Substitutions in an antibody against baculoviral IAP repeat-containing protein 3

The target is a domain of human baculoviral IAP repeat-containing protein 3, also called cIAP2. The binding site spans short helices, strands and the loops between them. The binder is an antibody Fv. Everything said here about structures and binding comes from computation, not measurement.

Target sequence: MGSSHHHHHHSSGLVPRGSHMLSCELYRMSTYSTFPAGVPVSERSLARAGFYYTGVNDKVKCFCCGLMLDNWKRGDSPTEKHKKLYPSCRFVQSLNSV

Starting design: VH: EVQLEQSGAELMKPGASVKISCKATGYTFTYLAFEWIKQRPGHSLEWIGEIEPKYGKTYYNEKVKGKVTFTADASSNTAYMQLSSLTSEDSAVYYCARWQDGTTYWGQGTTLTVSS VL: DIELTQSPATLSVTPGDSVSLSCRASQSVFILLHWYQQKSHESPRLLIKYASERMSGIPSRFSGSGSGTDFTLSINSVETEDFGVYFCQQDLRRPATFGGGTKLDIK

Co-folded model of the target and the binder:
């Protein structure tokens, strides 16, 4: 075993790439532990739309394109707002193909 | 390709104010923030804050409170940083930067020298 | 604010040596930790994003690892063009913060 072998970098599938882990909705949800309680948009819907929490009020940032949004209001759809404001984001485009 | 182009070097007297600009060109959007970073000679990079130019939303590092003011012109996708009441501690290279589509674009830097 | 502590401050090596640079965060940043290289009189260059994803055009001798609070940038078989200063940066929380840097110097 051991030579060290397969531990070598470049082996496909051995270690997830950084951005691959952030493409997981559950992983992004982990960033919301201090998210304000009164925001009328759920942490789950924000995470589903590609956002992680920045720690400032209700401001979130897309791991892929860098779009930051805040001041969420009742009835907002994070996914639709993401698509409207930054339609070329590769993450938001991938949501349509699933 | 996205490029960030900063205004030129500045030589200033203590007590003055200066305004540094950063213009984004190429494929980009006015909803993305410009970040500002300070680097004194021989020192680390210091994040100053950011401005989102479409709505003028800002966030300042508490350490620069009262020193720095951000403005932006969304129609030209240009951000501005004004430094006031200059001292020798403000002598540094100032960078603008932007995270867009999985990478960071950096301006070329603007050297500010405050001569005593 | 999330403080990033880099060690060592300076690392003097001969080309061909393999090195590891440390970045430690005062609280978890998950994998929202990036590594930059800065050469004299140049803007920083993003090497590795999200702890471990090497940017396009960056040689395979560079690798990053870690999550949470402890991160490592490794350079396998240092080359002369690798000398410069290396910074880690967290992008989880505002204000964003940089480590103090590790200067990679020729012995």
């Amino acid at each position: 075993m051991g030579s060290s072998h397969h531990h070598h970098h470049h082996s496909s599938g051995l270690v997830p790439r950084g951005s691959h882990m952030l493409s997981c909705e559950l992983y992004r949800m982990s960033t919301y532990s201090t998210f304000p309680a009164g925001v009328p948009v759920s942490e789950r819907s924000l995470a589903r739309a590609g956002f992680y929490y920045t720690g400032v009020n209700d401001k979130v940032k897309c791991f892929c394109c860098g779009l930051m949004l805040d001041n969420w209001k009742r009835g907002d759809s994070p996914t639709e707002k993401h698509k409207k404001l930054y339609p070329s984001c590769r993450f938001v485009q991938s949501l349509n193909s699933v | 390709e996205v490029q960030l182009e900063q205004s030129g070097a500045e030589l200033m007297k203590p007590g003055a104010s200066v305004k540094i600009s950063c213009k984004a060109t190429g494929y980009t959007f006015t909803y993305l923030a410009f970040e500002w970073i300070k680097q004194r000679p021989g020192h680390s990079l210091e994040w100053i804050g950011e401005i989102e130019p479409k709505y003028g939303k800002t966030y300042y590092n508490e350490k620069v409170k009262g020193k720095v003011t951000f403005t932006a012109d969304a129609s030209s996708n240009t951000a501005y940083m004004q430094l006031s009441s200059l001292t020798s501690e403000d002598s540094a290279v100032y960078y603008c930067a932007r995270w867009q589509d999985g990478t960071t674009y950096w301006g070329q830097g603007t050297t500010l020298t405050v001569s005593s | 604010d999330i403080e990033l502590t880099q060690s060592p401050a300076t690392l003097s090596v001969t080309p061909g040596d393999s090195v590891s640079l440390s970045c430690r965060a005062s609280q978890s940043v998950f994998i929202l930790l990036h590594w930059y290289q800065q050469k004299s009189h140049e803007s920083p260059r993003l090497l590795i994003k999200y702890a471990s994803e090497r940017m396009s055009g960056i040689p395979s001798r560079f690798s990053g690892s870690g999550s949470g609070t402890d991160f490592t940038l490794s350079i396998n078989s240092v080359e002369t063009e690798d000398f410069g200063v290396y910074f880690c940066q967290q992008d989880l929380r505002r204000p964003a913060t940089f480590g103090g840097g590790t200067k990679l110097d020729i012995k």

The prefixes H: and L: mark the heavy and light chains, and residues without a prefix belong to the target. Numbering runs sequentially along each chain, not by an antibody scheme. Target residues up to Met21 appear to be an expression tag, so contacts there may not apply to the natural protein. Each step modifies the best design so far, called the working design.

The first step combines H:D101T, L:I31P and L:Y50N. H:Asp101 hydrogen-bonds to Tyr86 and the Cys65 backbone, L:Ile31 rests against Gly18, Met21, Leu22 and Tyr27, and L:Tyr50 lies on Gly18, Ser19, Leu22 and Phe63. As a result of these substitutions, predicted affinity falls sharply, and they are discarded. No reliable bound arrangement emerges, and the loss cannot be assigned to any one change.

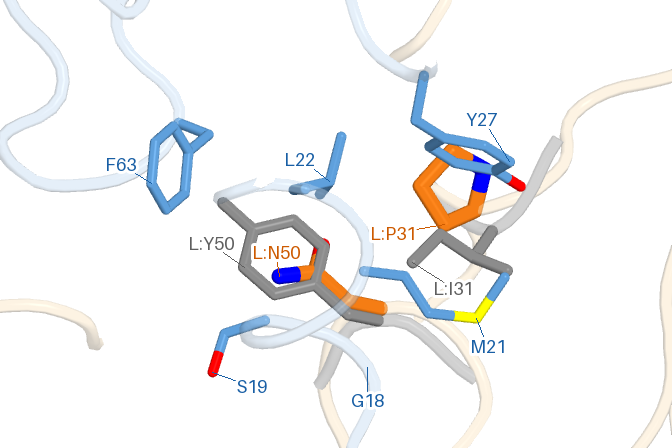
L:I31P and L:Y50N are overlaid on the earlier pose near Leu22, Tyr27 and Phe63, with old side chains gray, new ones orange and target residues blue. Dashes in these pictures mark polar contacts in a single prediction; a bond that most other predictions lack is treated as absent in the text.

Next comes L:R94M. The arginine, in CDR-L3, makes a backbone hydrogen bond with Thr54, touches Val56 and sits near Lys61. Against the working design, the variant is predicted to bind tighter, and it is adopted. Methionine keeps the backbone bond and contacts Thr54, Val56 and Lys59, while H:Glu50 gains a salt bridge to Lys59. A long, neutral side chain probably preserves packing without repelling the lysines.

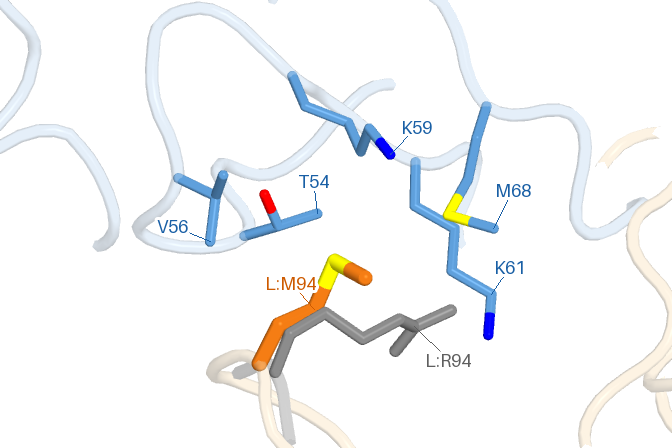
L:R94M is shown with Thr54, Val56, Lys59 and Lys61.

H:F29S replaces a CDR-H1 phenylalanine that leans on Tyr86. In the model, this makes the antibody a tighter binder, and serine is carried forward. It still touches Tyr86, while H:Gln100 gains a hydrogen bond to that residue and H:Leu32 reaches Leu67. The smaller side chain may let its neighbors settle closer.

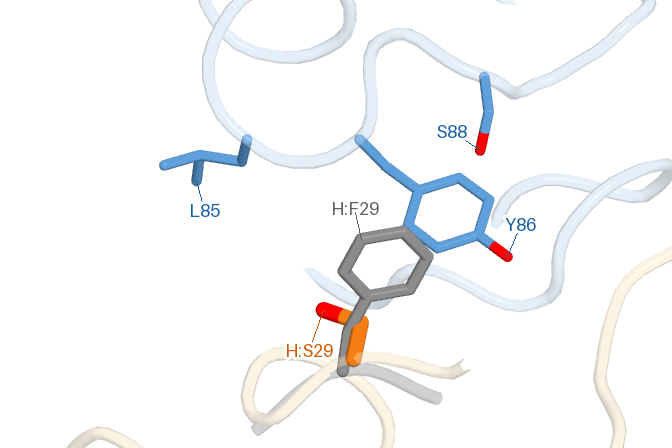
H:F29S is shown with Leu85, Tyr86 and Ser88.

H:D101N turns the CDR-H3 aspartate that bonds to Cys65 and Tyr86 into its amide. The prediction flags a large affinity loss, so aspartate stays. Asparagine only grazes these residues, and light-chain contacts with Gly18 and Ser19 also disappear. Since the shapes are so similar, the carboxylate itself seems important, perhaps as a stronger acceptor for the Tyr86 hydroxyl.

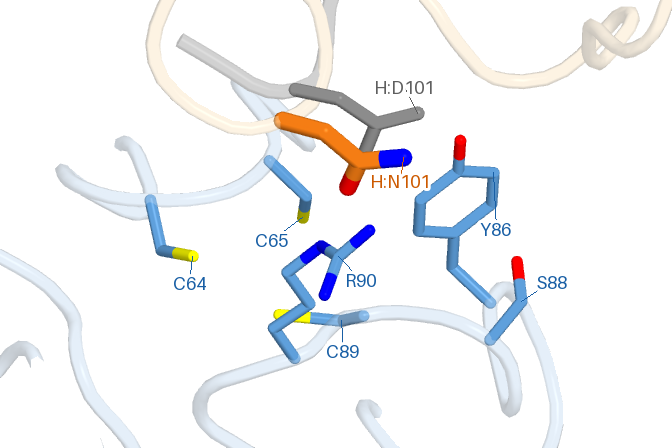
H:D101N is shown with Cys64, Cys65, Tyr86 and Arg90.

L:M94N exchanges the methionine lying against Thr54 for a shorter, polar residue. Predicted binding is severely impaired, and methionine is retained. Asparagine keeps the Thr54 backbone bond and touches Val56, but L:Asp91 loses its backbone bond to Tyr52. Removing the positive charge is apparently not enough here; nonpolar reach seems to matter too.

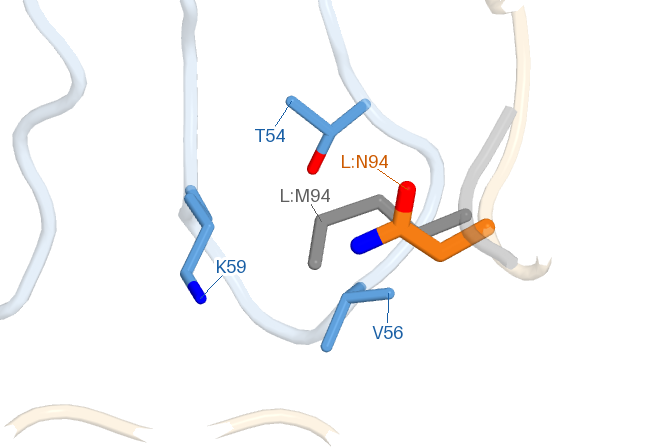
L:M94N is shown with Thr54, Val56 and Lys59.

H:Y55E alters a CDR-H2 tyrosine that has no consistent contact with the target. With this substitution, computed affinity holds about level, and the working design is unchanged. Glutamate makes no lasting contact either, which probably explains why so different a side chain is tolerated.

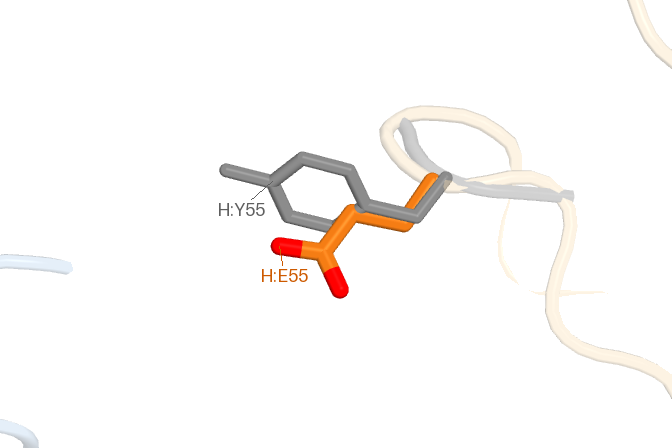
H:Y55E is shown with no target residue close enough to draw.

H:L32A shortens the leucine that lies against Leu67 and Tyr86. Compared with the working design, the variant is predicted to bind far more weakly, and it is dropped. Alanine holds neither contact, H:Gln100 loses its bond to Tyr86, and H:Asp101 loses its bond to Cys65. The leucine probably provides hydrophobic packing that also steadies CDR-H3.

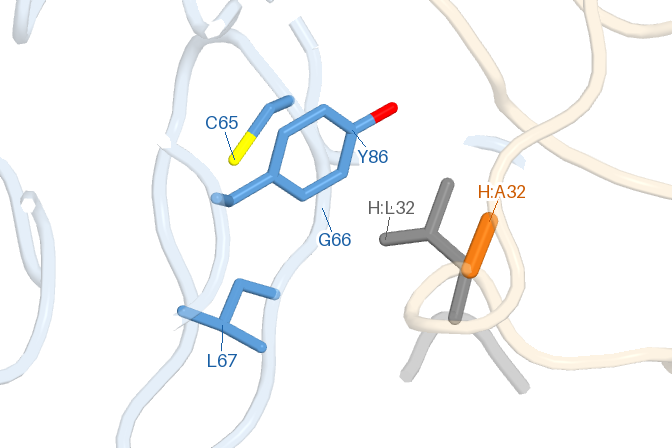
H:L32A is shown with Cys65, Leu67 and Tyr86.

H:S29Y puts an aromatic ring in place of the serine beside Tyr86. The model makes this a looser binder, so serine remains. Tyrosine contacts Tyr86 and bonds to Ser88, and H:Tyr31 gains contacts, but the links from H:Gln100 to Tyr86 and from H:Leu32 to Leu67 vanish. Both arrived when phenylalanine was removed, suggesting that bulk here displaces more useful interactions.

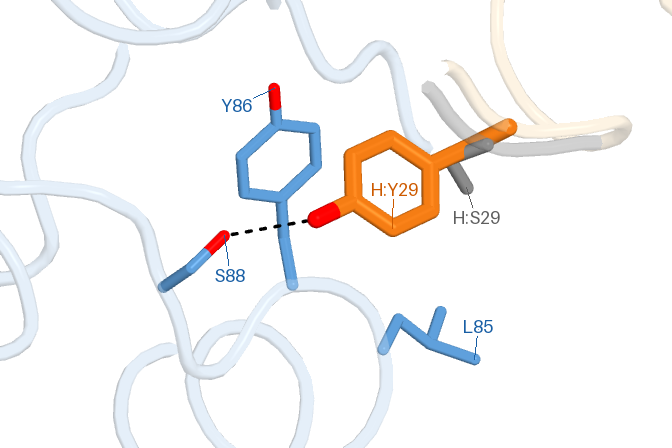
H:S29Y is shown with Leu85, Tyr86 and Ser88.

H:Y27F removes the hydroxyl from a tyrosine that bonded to Ser88 in the starting design but has no stable contact at this stage. The calculation points to an affinity loss, and tyrosine is kept. Phenylalanine rests on Ser88, while the H:Gln100 bond to Tyr86 disappears. The hydroxyl may support this polar patch, though the contacts do not show how.

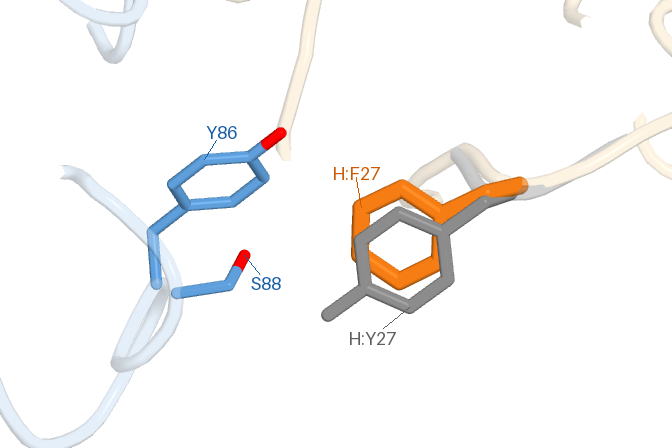
H:Y27F is shown with Tyr86 and Ser88.

L:I31R introduces a charge where isoleucine contacts Gly18, Met21, Leu22 and Tyr27. Modelled binding is impaired, and the substitution is set aside. Arginine keeps Met21 and Tyr27 but loses Gly18 and Leu22, and nearby CDR-L2 contacts lapse too. A compact nonpolar side chain probably fits this largely hydrophobic surface better.

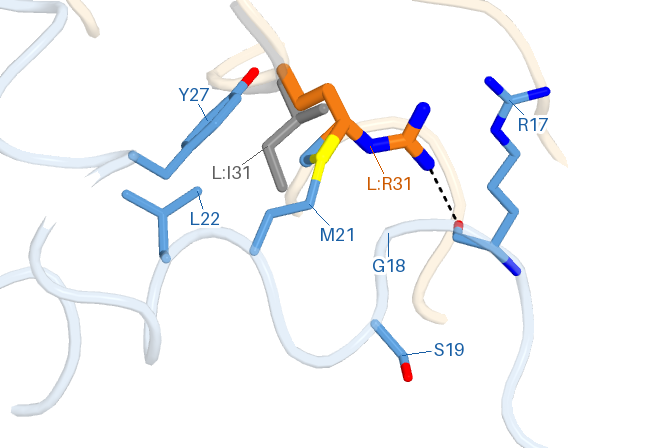
L:I31R is shown with Gly18, Met21, Leu22 and Tyr27.

L:E53T replaces a CDR-L2 glutamate that hydrogen-bonds to Ser19. After this substitution, predicted affinity stays about the same, and the working design keeps glutamate. Threonine merely brushes His20, and L:Tyr50 loses touch with Gly18 and Ser19. These contacts with the apparent tag seem to contribute little.

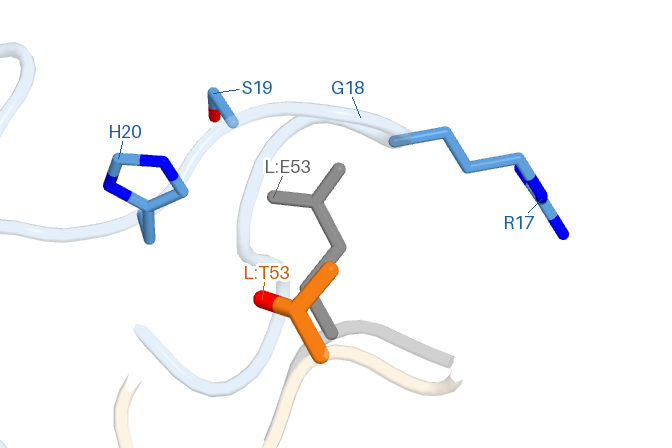
L:E53T is shown with Gly18, Ser19 and His20.

H:D101W places tryptophan where aspartate engages Cys65 and Tyr86. Set against the working design, the variant has far weaker predicted binding and is rejected. The model finds no dependable way to seat it. The large ring presumably crowds the site, and like asparagine it lacks the carboxylate.

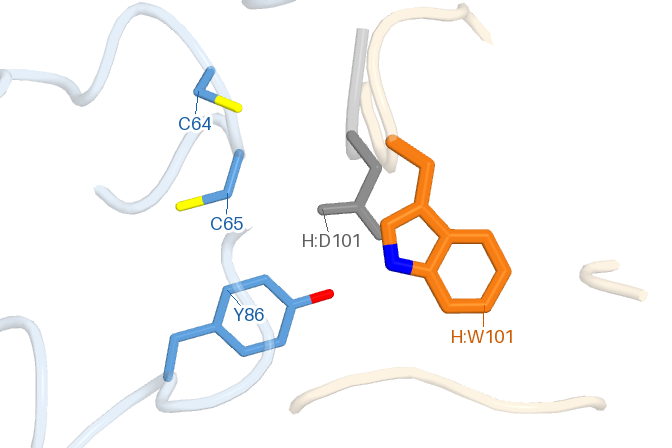
H:D101W is shown with Cys64, Cys65 and Tyr86.

The next step joins H:Y27N, H:S29G and H:K57H. H:Tyr27 has no persistent contact here, H:Ser29 touches Tyr86, and H:Lys57 forms a salt bridge with Asp70. Together the changes are expected to give a much looser binder, and none is kept. Asparagine finds no steady partner, glycine scarcely meets Tyr86, and histidine only skims Asp70. Losing the salt bridge may contribute, but its effect is not isolated.

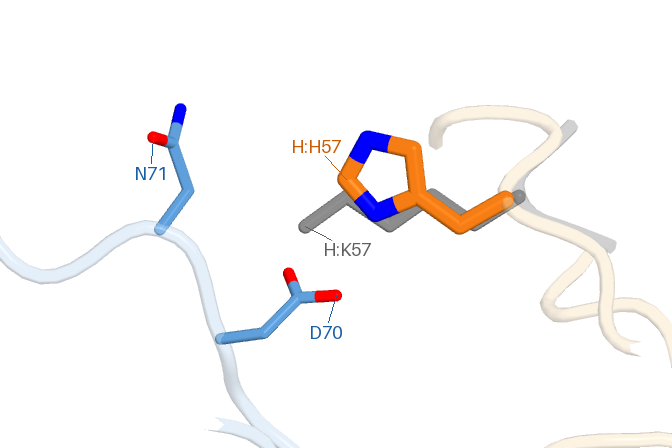
H:K57H is shown with Asp70 and Asn71.

H:F34I, H:G102F and L:L32I also come together. H:Phe34 has no regular target contact, H:Gly102 makes a backbone bond with Cys64, and L:Leu32 sits against Leu22 and Tyr52. The prediction signals an affinity gain, and all three enter the working design. H:Phe102 keeps the backbone bond and packs against Phe63, Cys64 and Arg90, while H:Trp99 and H:Asp101 gain bonds to the Cys64 backbone. L:Ile32 keeps the leucine's partners, and H:Ile34 still has none. Covering more surface with the new ring is a plausible explanation, but the credit belongs to the set.

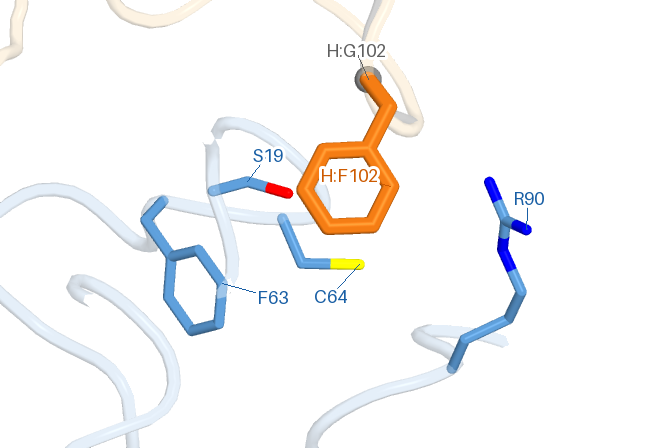
H:G102F is shown with Phe63, Cys64 and Arg90.

H:S29L substitutes leucine for the serine touching Tyr86. Computed binding is impaired, so serine stays. Leucine also touches Tyr86, but H:Gln100 loses its bond to that residue and H:Asp101 no longer packs against it. As with the aromatic residues, extra bulk seems to obstruct CDR-H3.

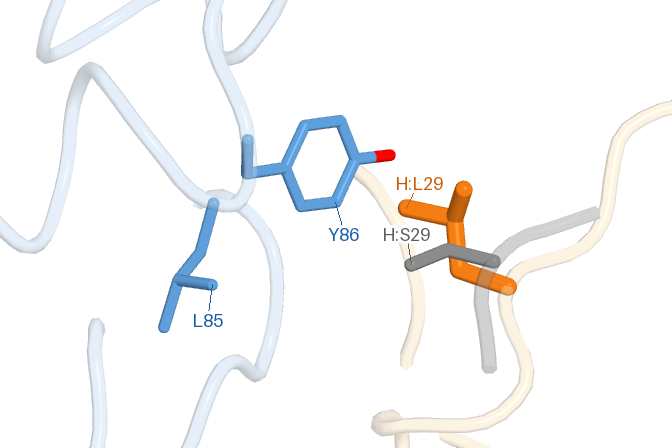
H:S29L is shown with Leu85 and Tyr86.

Another step combines H:S29Q, H:F102V and L:Y50F. H:Ser29 contacts Tyr86, H:Phe102 covers Phe63, Cys64 and Arg90, and L:Tyr50 rests on Leu22 and Phe63, bonding to the latter's backbone. As a result of these changes, predicted affinity drops steeply, and they are abandoned. Glutamine just reaches Ser88, valine has no stable contact, and L:Phe50 lies on His20 and Leu22 without the hydrogen bond. The loosened hold around Phe63 and Cys64 may be responsible, though the effects cannot be separated.

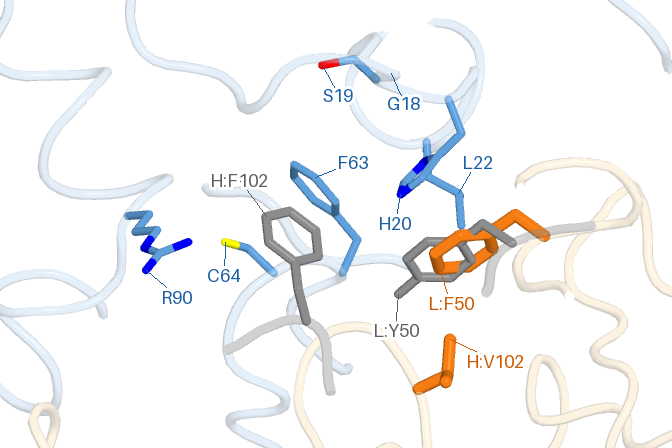
L:Y50F and H:F102V are shown with Leu22, Phe63, Cys64 and Arg90.

L:I31F, L:R93T and L:M94T all alter the light chain. L:Ile31 contacts Met21, Leu22 and Tyr27, L:Arg93 bonds to the backbones of Thr31 and Tyr53, and L:Met94 spans Thr54, Val56, Lys59 and Met68. Relative to the working design, the variant is predicted to bind much more weakly and is not kept. Phenylalanine touches only Tyr27, and both threonines hardly meet the target. They may be too short, although any of the three changes could contribute.

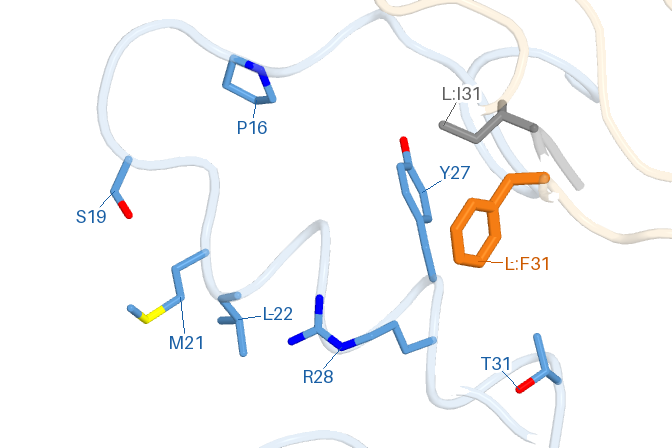
L:I31F is shown with Met21, Leu22 and Tyr27.

H:D101T, L:I32L and L:L92S are made together. H:Asp101 bonds to Cys64, Cys65 and Tyr86, L:Ile32 meets Leu22 and Tyr52, and L:Leu92 lies against Thr31 and Tyr52. The model indicates a far looser binder, so the working design stands. No credible bound structure is obtained. This agrees with the other replacements of H:Asp101, but the light-chain changes may share the blame.

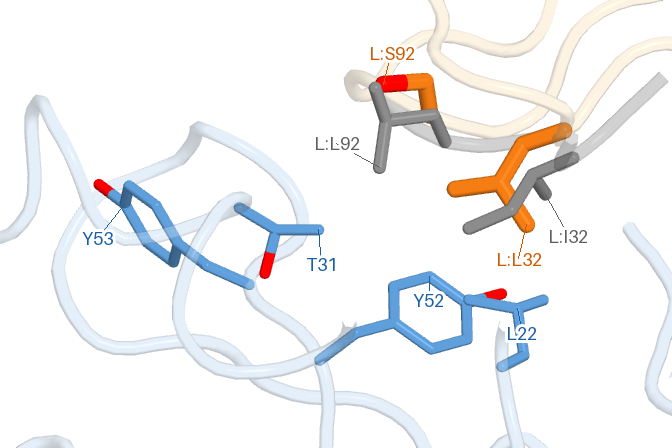
L:L92S and L:I32L are shown with Leu22, Thr31 and Tyr52.

The best design overall carries H:F29S, H:F34I, H:G102F, L:L32I and L:R94M. It is predicted to bind far better than the starting design, with a confidently modelled interface.

Final design: VH: EVQLEQSGAELMKPGASVKISCKATGYTSTYLAIEWIKQRPGHSLEWIGEIEPKYGKTYYNEKVKGKVTFTADASSNTAYMQLSSLTSEDSAVYYCARWQDFTTYWGQGTTLTVSS VL: DIELTQSPATLSVTPGDSVSLSCRASQSVFIILHWYQQKSHESPRLLIKYASERMSGIPSRFSGSGSGTDFTLSINSVETEDFGVYFCQQDLRMPATFGGGTKLDIK

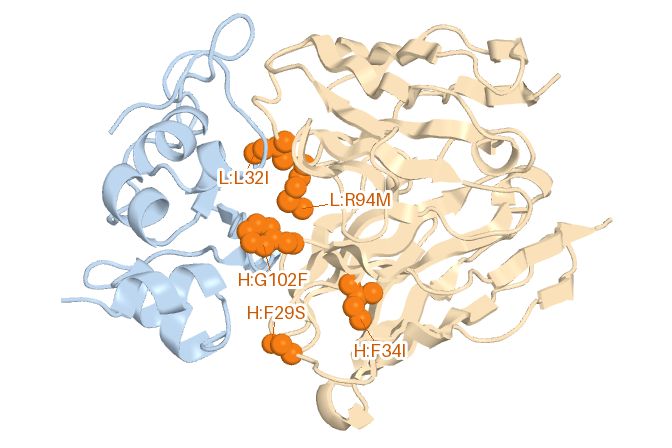
The final complex is shown with the target pale blue, the binder pale orange and the changed side chains as orange spheres.

For this target, the predictions favor a heavy chain fitted closely around Tyr86 and the Cys64–Cys65 backbone. That means aspartate at H:101, leucine at H:32, tyrosine at H:27 and a small serine at H:29, which appears to leave room for H:Gln100. Phenylalanine at H:102 and the H:Lys57 salt bridge to Asp70 belong to the favored design, though neither is tested alone.

On the light chain, they favor a compact hydrophobic residue at L:31, against Leu22 and Tyr27, and a long, neutral one at L:94, near Val56 and Lys59. L:Tyr50, L:Ile32, L:Leu92 and L:Arg93 add contacts whose separate worth is unresolved, while H:55 and L:53 seem tolerant of change. The predictions argue against replacing H:Asp101, adding bulk at H:29, trimming H:Leu32, putting arginine at L:31 or L:94, or leaving L:94 short and polar.